# Side-chain replacements in a nanobody against a clostridial G39P-domain protein

The target was the replicative helicase inhibitor G39P N-terminal domain-containing protein of an unclassified Clostridium.

Target sequence: MNKEVFKEQMDILLIAYPNWRIKETDPTTMKVWYESLTENGFNDDNFPKVVKAYMTKECLPPTIASLIDCKKRNGLYEKKKPKLNFVYRDL

Starting nanobody, numbered sequentially rather than by an antibody scheme: QVQLVESGGGLVRPGGSLRLSCAASGSSIKNLIMGWYRQAPGKQRELVARIFTNGITNYADSVKGRFTISRDNAKNAVYLQMNSLKPEDTAVYYCNAIDASSGREDYWGQGTQVTVSS

Predicted structure:
């Protein structure tokens, strides 16, 4: 995931959830969030969509787990390369 | 840098309507979080409505169902439709812009007076 997209979406969430007790100025905290979200299939395409979906439904500030759950509930997985059909694989 | 200029304020009777406009110049608002704040005499400035870049809106409880924020990125403008106005809505209304990508730097307009009185 692009770090600029990550930062923009995190700042949107920080403004949307003013009672969020995240150490936003701590580089280690933000590195953990960035790495954890990236390792769980968040990318430049799906992370903004998950943030929008989360803000539509949830009144509580996010956690890494609640964003992952939101991604799963909304089917917002990373795109995979289409598999070749059986004919192409036999060739 | 963005400059914000509010307009559309005035005197209106209770139950009336006003539409505030915020014209932006110097930069596009398409990547800015836009909002309206108000300040009554002797009170702290309070958030009225906010519209995020993704289209999600937030409203103060006191204005929900009566006020509607909207944005027009093509006209570089933000609006506040105020219906069913009450004397308690009397305040100076300020437009605000937040750049979420640059450490949440914000910009303010000069304000426009709204007076709701019989």
């Amino acid at each position: 995931m692009n770090k600029e997209v990550f930062k923009e979406q995190m700042d949107i969430l920080l403004i949307a959830y003013p009672n969020w007790r995240i150490k936003e100025t701590d580089p280690t905290t933000m590195k953990v969030w960035y790495e954890s979200l990236t390792e769980n299939g968040f990318n430049d395409d799906n992370f903004p969509k998950v943030v929008k979906a989360y803000m539509t439904k949830e009144c509580l500030p996010p956690t890494i787990a609640s964003l992952i759950d939101c991604k799963k509930r909304n089917g917002l997985y990373e795109k995979k390369k289409p598999k070749l059909n059986f004919v192409y694989r036999d060739l | 840098q963005v400059q914000l200029v509010e307009s559309g304020g005035g005197l209106v009777r209770p139950g009336g309507s006003l539409r505030l406009s915020c014209a932006a110049s110097g930069s596009s608002i398409k990547n800015l979080i836009m909002g309206w704040y108000r300040q009554a005499p002797g009170k702290q400035r309070e958030l009225v409505a906010r519209i995020f870049t993704n289209g999600i809106t937030n409203y103060a409880d006191s204005v929900k169902g009566r006020f509607t924020i909207s944005r027009d990125n093509a006209k570089n403008a933000v609006y506040l439709q105020m219906n069913s106005l009450k004397p308690e809505d009397t305040a100076v209304y300020y437009c605000n812009a937040i750049d979420a990508s640059s450490g949440r730097e914000d910009y303010w307009g000069q304000g426009t007076q709204v007076t709701v009185s019989s």

All structures and outcomes described here were computed, and none was measured experimentally.

## S102E and R104Y

In the binder's CDR3, Ser102 had no stable contact, whereas Arg104 lay against target Asp11 and Ile15 and formed a salt bridge with Glu24. Carrying both replacements, the binder formed a weaker predicted interaction than the starting design, which remained the current lead. No reliable pose emerged. Removing a positive charge and adding a negative one near acidic target residues was plausibly unfavorable.

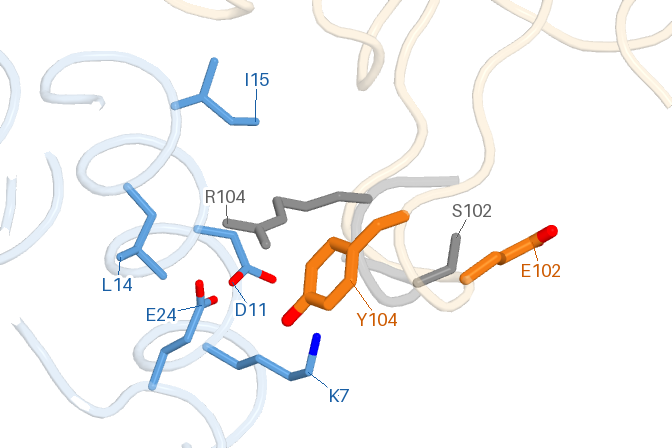
R104Y and S102E laid onto the earlier pose near target Asp11, Ile15 and Glu24, with old side chains gray, new ones orange and target residues blue. Throughout, dashed lines are the polar contacts of just the one model drawn; the text goes by what most predictions agree on, which may be fewer bonds.

## S102G and G103Y

Binder Ser102 lacked a stable contact, and Gly103 only grazed target Lys7. Had this pair been adopted, the target was predicted to be held more weakly, so it was set aside. The mutant could not be placed with confidence. Tyrosine may have crowded the loop or disfavored a bend accessible to glycine.

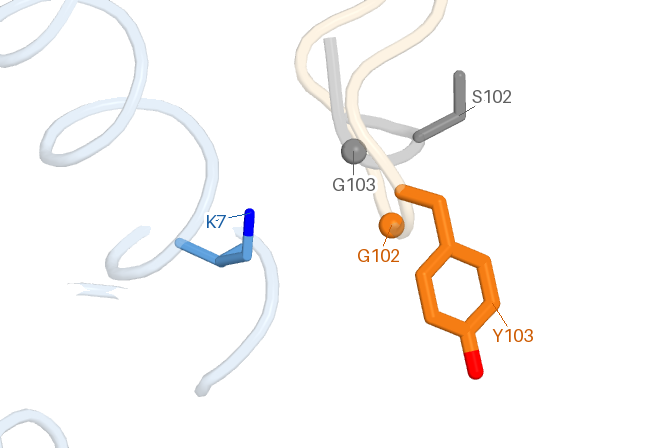
S102G and G103Y near target Lys7.

## N31P, I56V and E105K

Binder Ile56, in CDR2, rested on target Lys52 and Met55, while Asn31 and Glu105 had no persistent contacts. This mutant was a keeper, predicted to bind better, and became the current lead. Val56 retained only Met55, and Pro31 and Lys105 stayed out of contact. The contacts did not explain the gain, although a stiffer CDR1 or a more positive CDR3 may have contributed.

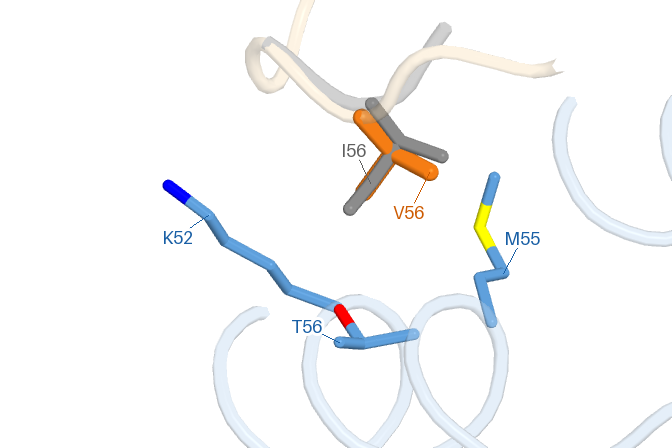
I56V beside target Lys52, Met55 and Thr56.

## V56I and R104G

In the current lead, Val56 touched target Met55 and Arg104 touched target Ile15. The replacements rendered the binder far less potent in predicted binding and were discarded. No dependable pose was obtained. Because isoleucine had been accommodated at position 56 in the starting design, loss of the arginine side chain was the likelier cause.

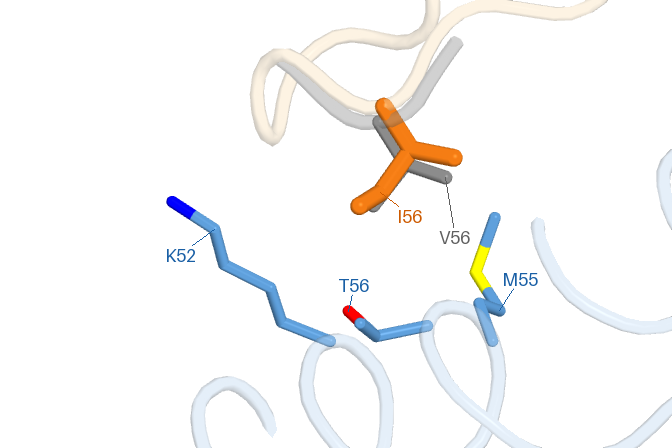
V56I beside target Lys52, Met55 and Thr56.

## T57E and A100K

Binder Thr57 had no lasting contact, and Ala100 in CDR3 scarcely reached target Asp11 and Ile15. With both replacements applied, predicted binding was greatly enhanced, and the mutant became the current lead. Lys100 packed against both target residues and formed a salt bridge with Asp11, while Glu57 remained out of contact. Lysine's long hydrocarbon stem and charged tip probably suited these adjacent nonpolar and acidic residues, although its effect was not isolated.

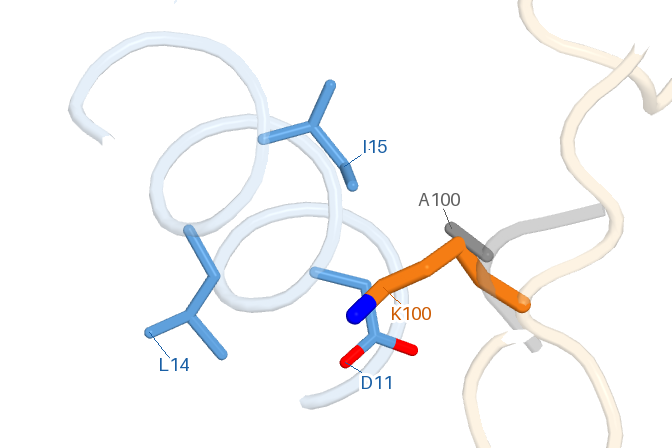
A100K beside target Asp11, Leu14 and Ile15.

## S28T and T53L

Binder Ser28 did not engage the target, and Thr53 in CDR2 brushed target Ile12. Carrying this pair, the binder formed a weaker modelled interaction than the current lead, which was retained. Thr28 made no stable contact, and Leu53 only grazed target Glu8. Binder Lys30 and Arg104 gained salt bridges to Glu8 and Glu24, respectively, and binder Leu32 reached Ile15. However, binder Arg50 lost its packing on Ile15, as did Lys100 on Asp11. These losses may have outweighed the new ion pairs.

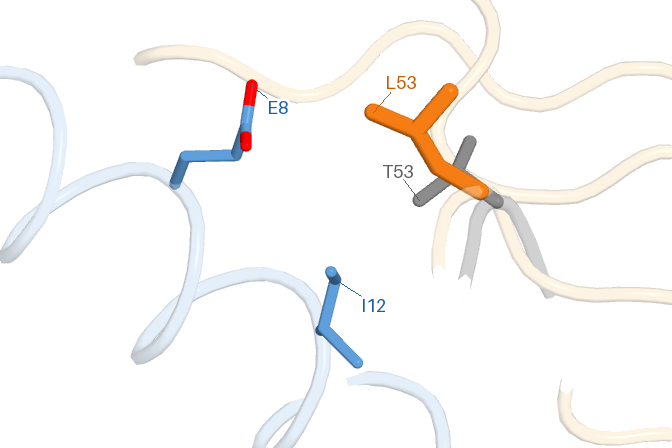
T53L near target Glu8 and Ile12.

## T53V, N54Y and K100L

Binder Thr53 lightly touched target Ile12, the backbone of Asn54 hydrogen-bonded to target Lys52, and Lys100 packed on Asp11 and Ile15 while pairing with the Asp11 charge. Had these replacements been adopted, the predicted hold on the target would have been far weaker, so they were rejected. No credible pose was found. Leucine could not preserve the salt bridge, and the bulky Tyr54 may also have disturbed CDR2.

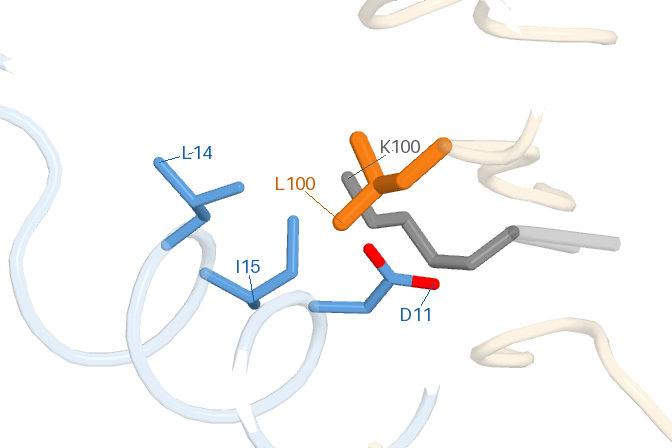
K100L beside target Asp11, Leu14 and Ile15.

## I33L and S101K

Ile33, in the binder's CDR1, packed against target Ile15, while Ser101 had no regular partner. This mutant was dropped, as it was predicted to bind far worse. Leu33 hardly touched Ile15, Lys101 found no partner, and binder Arg50 and Ile98 both lost their packing on Ile15. Loosening around this hydrophobic target residue probably accounted for the decline, but either replacement could have caused it.

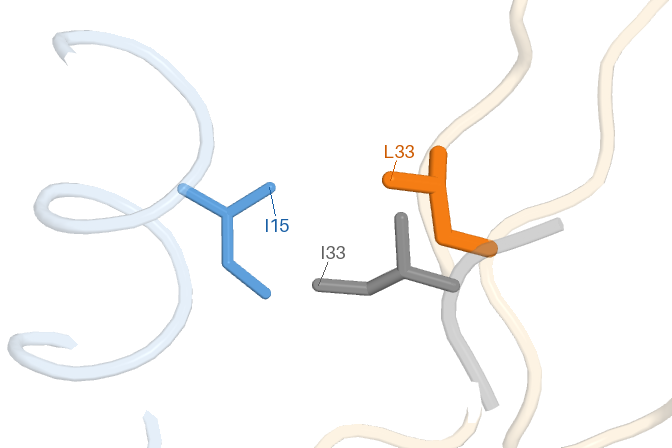
I33L beside target Ile15.

## I33L and D99I

The contact of binder Ile33 with target Ile15 was altered again, this time along with Asp99, which lacked a stable contact. The pair rendered the binder more potent in predicted binding and gave the new current lead. Leu33 packed on Ile15, joined by binder Leu32, although Arg50 and Lys100 lost that packing. Ile99 stayed out of contact, while Arg104 gained packing and a salt bridge with target Asp11.

Removing a negative charge may have helped CDR3 settle against the acidic patch. Leucine was evidently acceptable at position 33 in this setting, suggesting that S101K had harmed the preceding mutant, that D99I compensated here, or both.

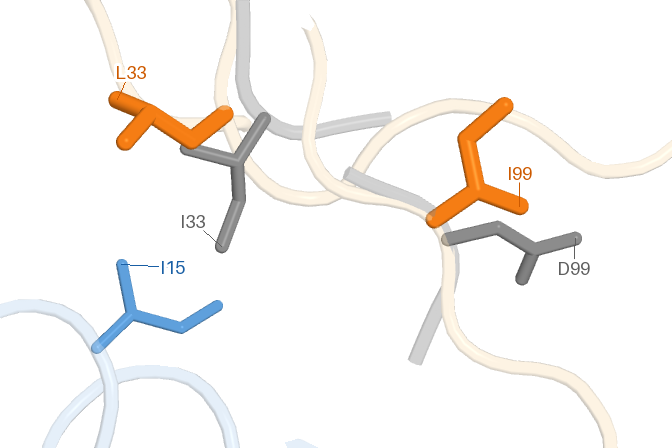
I33L and D99I, with target Ile15.

## V56Y, I98L and R104H

Binder Val56 lay on target Lys52 and Met55, and Ile98 on Ile15. Arg104 spanned target Asp11, Leu14 and Ile15 and formed salt bridges with Asp11 and Glu24. With these replacements applied, predicted binding was sharply reduced, and the current lead stood.

Tyr56 packed on target Met55 and Thr56 and hydrogen-bonded to the Met55 backbone, and Leu98 kept Ile15, but His104 merely grazed Ile15. Binder Phe52 and Asn54 gained target Ile12 while losing, respectively, Ala16 and the hydrogen bond to Lys52. Binder Leu32 left Ile15, and Lys100 approached the like-charged target Lys7. Histidine, shorter and mostly neutral, probably could not stand in for arginine, and the new CDR2 contacts did not appear to compensate.

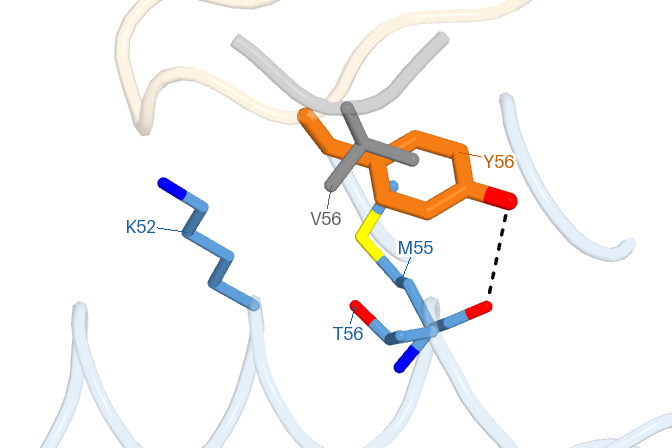
V56Y beside target Lys52, Met55 and Thr56.

## T53F, K100R and R104F

Binder Thr53 skimmed target Ile12, Lys100 paired with Asp11, and Arg104 bridged Asp11 and Glu24 while packing on Asp11, Leu14 and Ile15. Carrying all three replacements, the binder formed a weaker predicted interaction than the current lead, and they were not kept. Phe104 preserved the packing, Arg100 formed salt bridges with both acids, Phe53 met target Glu8, and binder Asn54 reached Ile12. The contacts offered no clear explanation, though one cationic residue may have served the acidic patch less well than two.

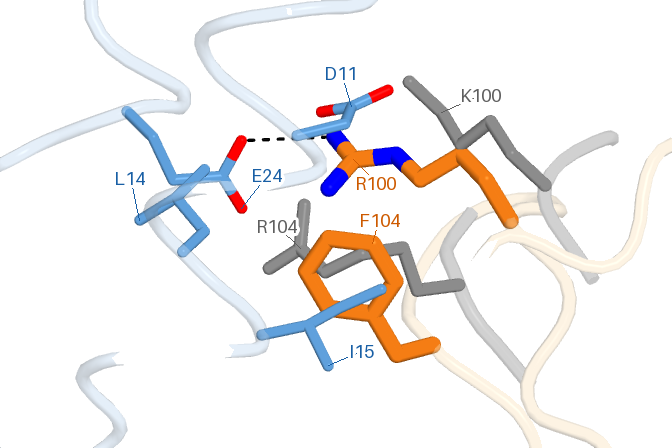
R104F and K100R beside target Asp11, Leu14, Ile15 and Glu24.

## N54Y, K100Y and R104V

Binder Asn54 supplied the backbone hydrogen bond to target Lys52, while Lys100 and Arg104 supplied the salt bridges to the acidic patch. Had this set been adopted, the target was expected to be held far more weakly, so the current lead was kept. No trustworthy pose resulted. Losing both positive charges was a likely cause, although Tyr54 had also appeared in an earlier mutant that could not be placed.

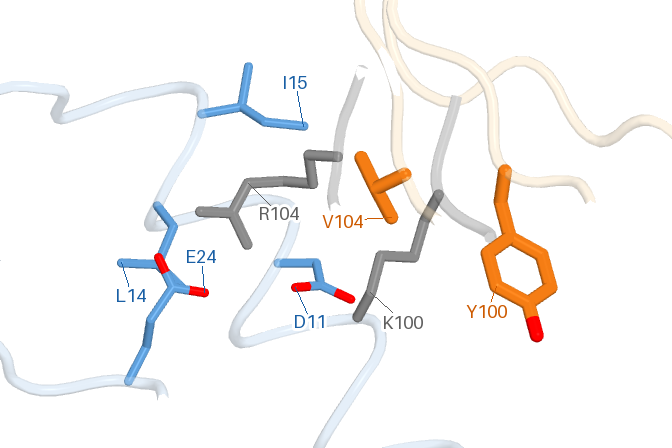
R104V and K100Y laid onto the earlier pose near target Asp11, Leu14, Ile15 and Glu24.

## R50K, V56Q and R104W

Binder Arg50 made glancing contact with target Ile15 and Ala16, Val56 rested on Lys52 and Met55, and Arg104 covered the patch around Asp11. The mutant was one to drop, with far worse predicted binding. Its pose was uncertain. Tryptophan could not form salt bridges, and polar glutamine may have suited Met55 poorly, but the effects could not be separated.

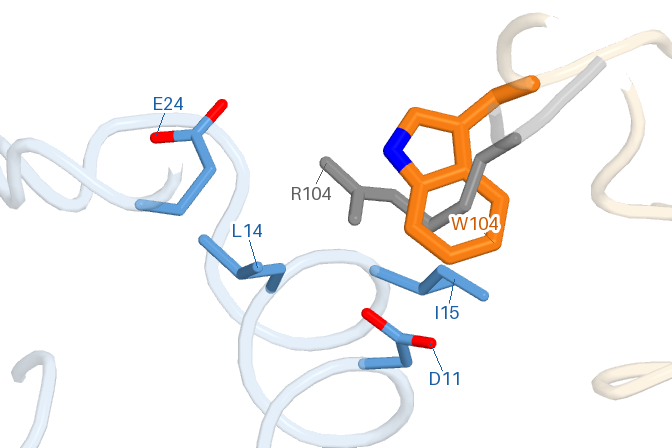
R104W near target Asp11, Leu14, Ile15 and Glu24.

## F52Y and I98M

Binder Phe52, in CDR2, sat against target Ile15, Ala16 and Met55, and Ile98 also touched Ile15. These replacements rendered the binder less potent in predicted binding and were not carried forward. Met98 kept its contact, but Tyr52 retained only Ala16 and Met55, and binder Arg104 lost its packing on Asp11. The added hydroxyl may have fitted this nonpolar surface poorly and shifted the ring.

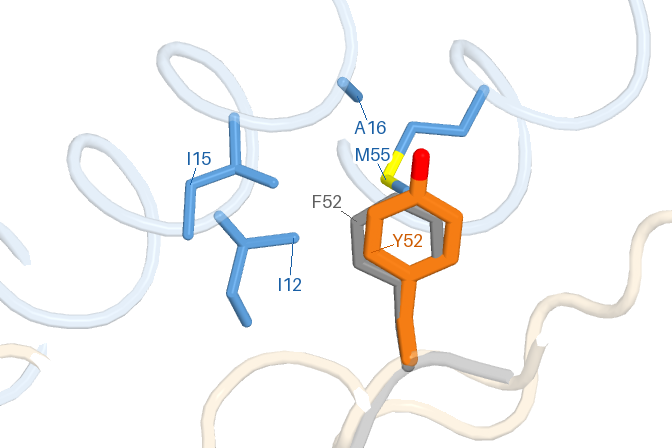
F52Y among target Ile12, Ile15, Ala16 and Met55.

## I29S, T53L and S102G

Binder Ile29 and Ser102 had no sustained contacts, and Thr53 lay just within reach of target Ile12. With these replacements applied, predicted binding was enhanced, and the mutant became the current lead. Leu53 packed against target Glu8 and binder Asn54 gained Ile12, while Ser29 and Gly102 stayed out of contact. Broader CDR2 packing may have helped. T53L and S102G had each appeared in a poorer mutant, however, so their value probably depended on the accompanying residues.

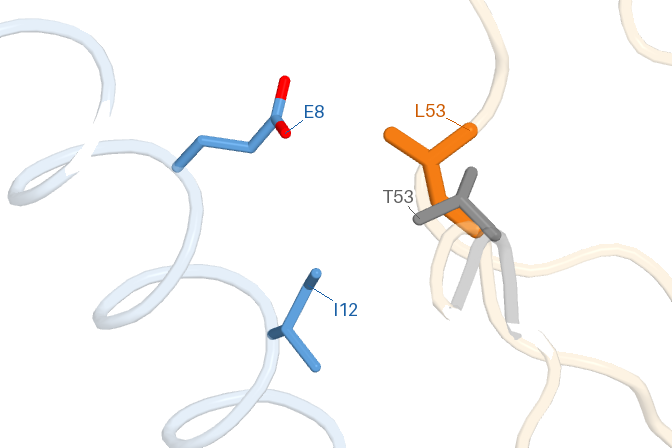
T53L near target Glu8 and Ile12.

## F52E and V56P

Binder Phe52 covered target Ile15, Ala16 and Met55, and Val56 lay against Lys52 and Met55. Carrying this pair, the binder formed a far weaker predicted interaction than the current lead, which was retained. No convincing pose emerged. Glutamate presumably put a charge against a hydrophobic surface, and proline may have distorted CDR2.

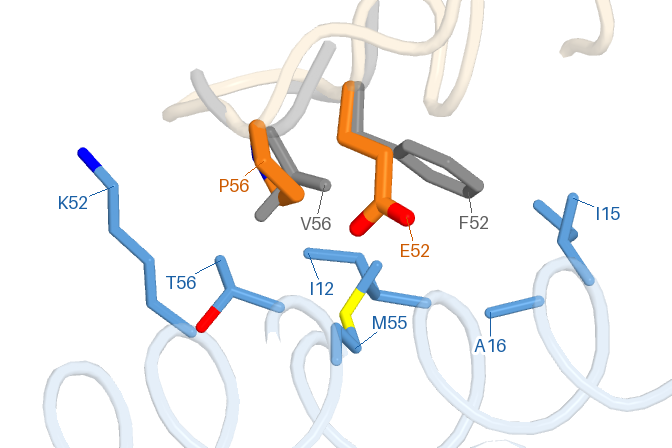
F52E and V56P laid onto the earlier pose near target Ile15, Ala16, Lys52 and Met55.

## The resulting design and the target's preferences

The best design carried I29S, N31P, I33L, T53L, I56V, T57E, D99I, A100K, S102G and E105K. It was predicted to bind far better than the starting nanobody, with a confidently modelled interface.

Final sequence: QVQLVESGGGLVRPGGSLRLSCAASGSSSKPLLMGWYRQAPGKQRELVARIFLNGVENYADSVKGRFTISRDNAKNAVYLQMNSLKPEDTAVYYCNAIIKSGGRKDYWGQGTQVTVSS

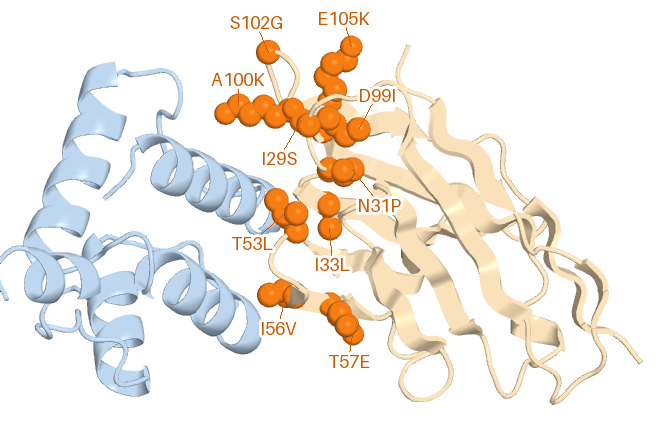
The final complex, with the target pale blue, the binder pale orange and side chains that differ from the start as orange spheres.

The predictions favored long, positively charged side chains at binder positions 100 and 104. Lys100 paired with target Asp11, and Arg104 bridged Asp11 and Glu24 while packing on Leu14 and Ile15. They also favored nonpolar cover for the target's helical surface: binder Leu32, Leu33 and Ile98 around Ile15, Phe52 across Ile15, Ala16 and Met55, and a compact Val56 against Lys52 and Met55. Binder Asn54 added a backbone hydrogen bond to target Lys52 and packing on Ile12, while Leu53 reached Glu8 but appeared dependent on context.

The predictions argued against uncharged residues in place of Lys100 or Arg104, polar or charged substitutes for Phe52, tyrosine at binder position 54, and changes that loosened packing around target Ile15. Since every mutant combined replacements, these preferences remained inferences from recurring patterns.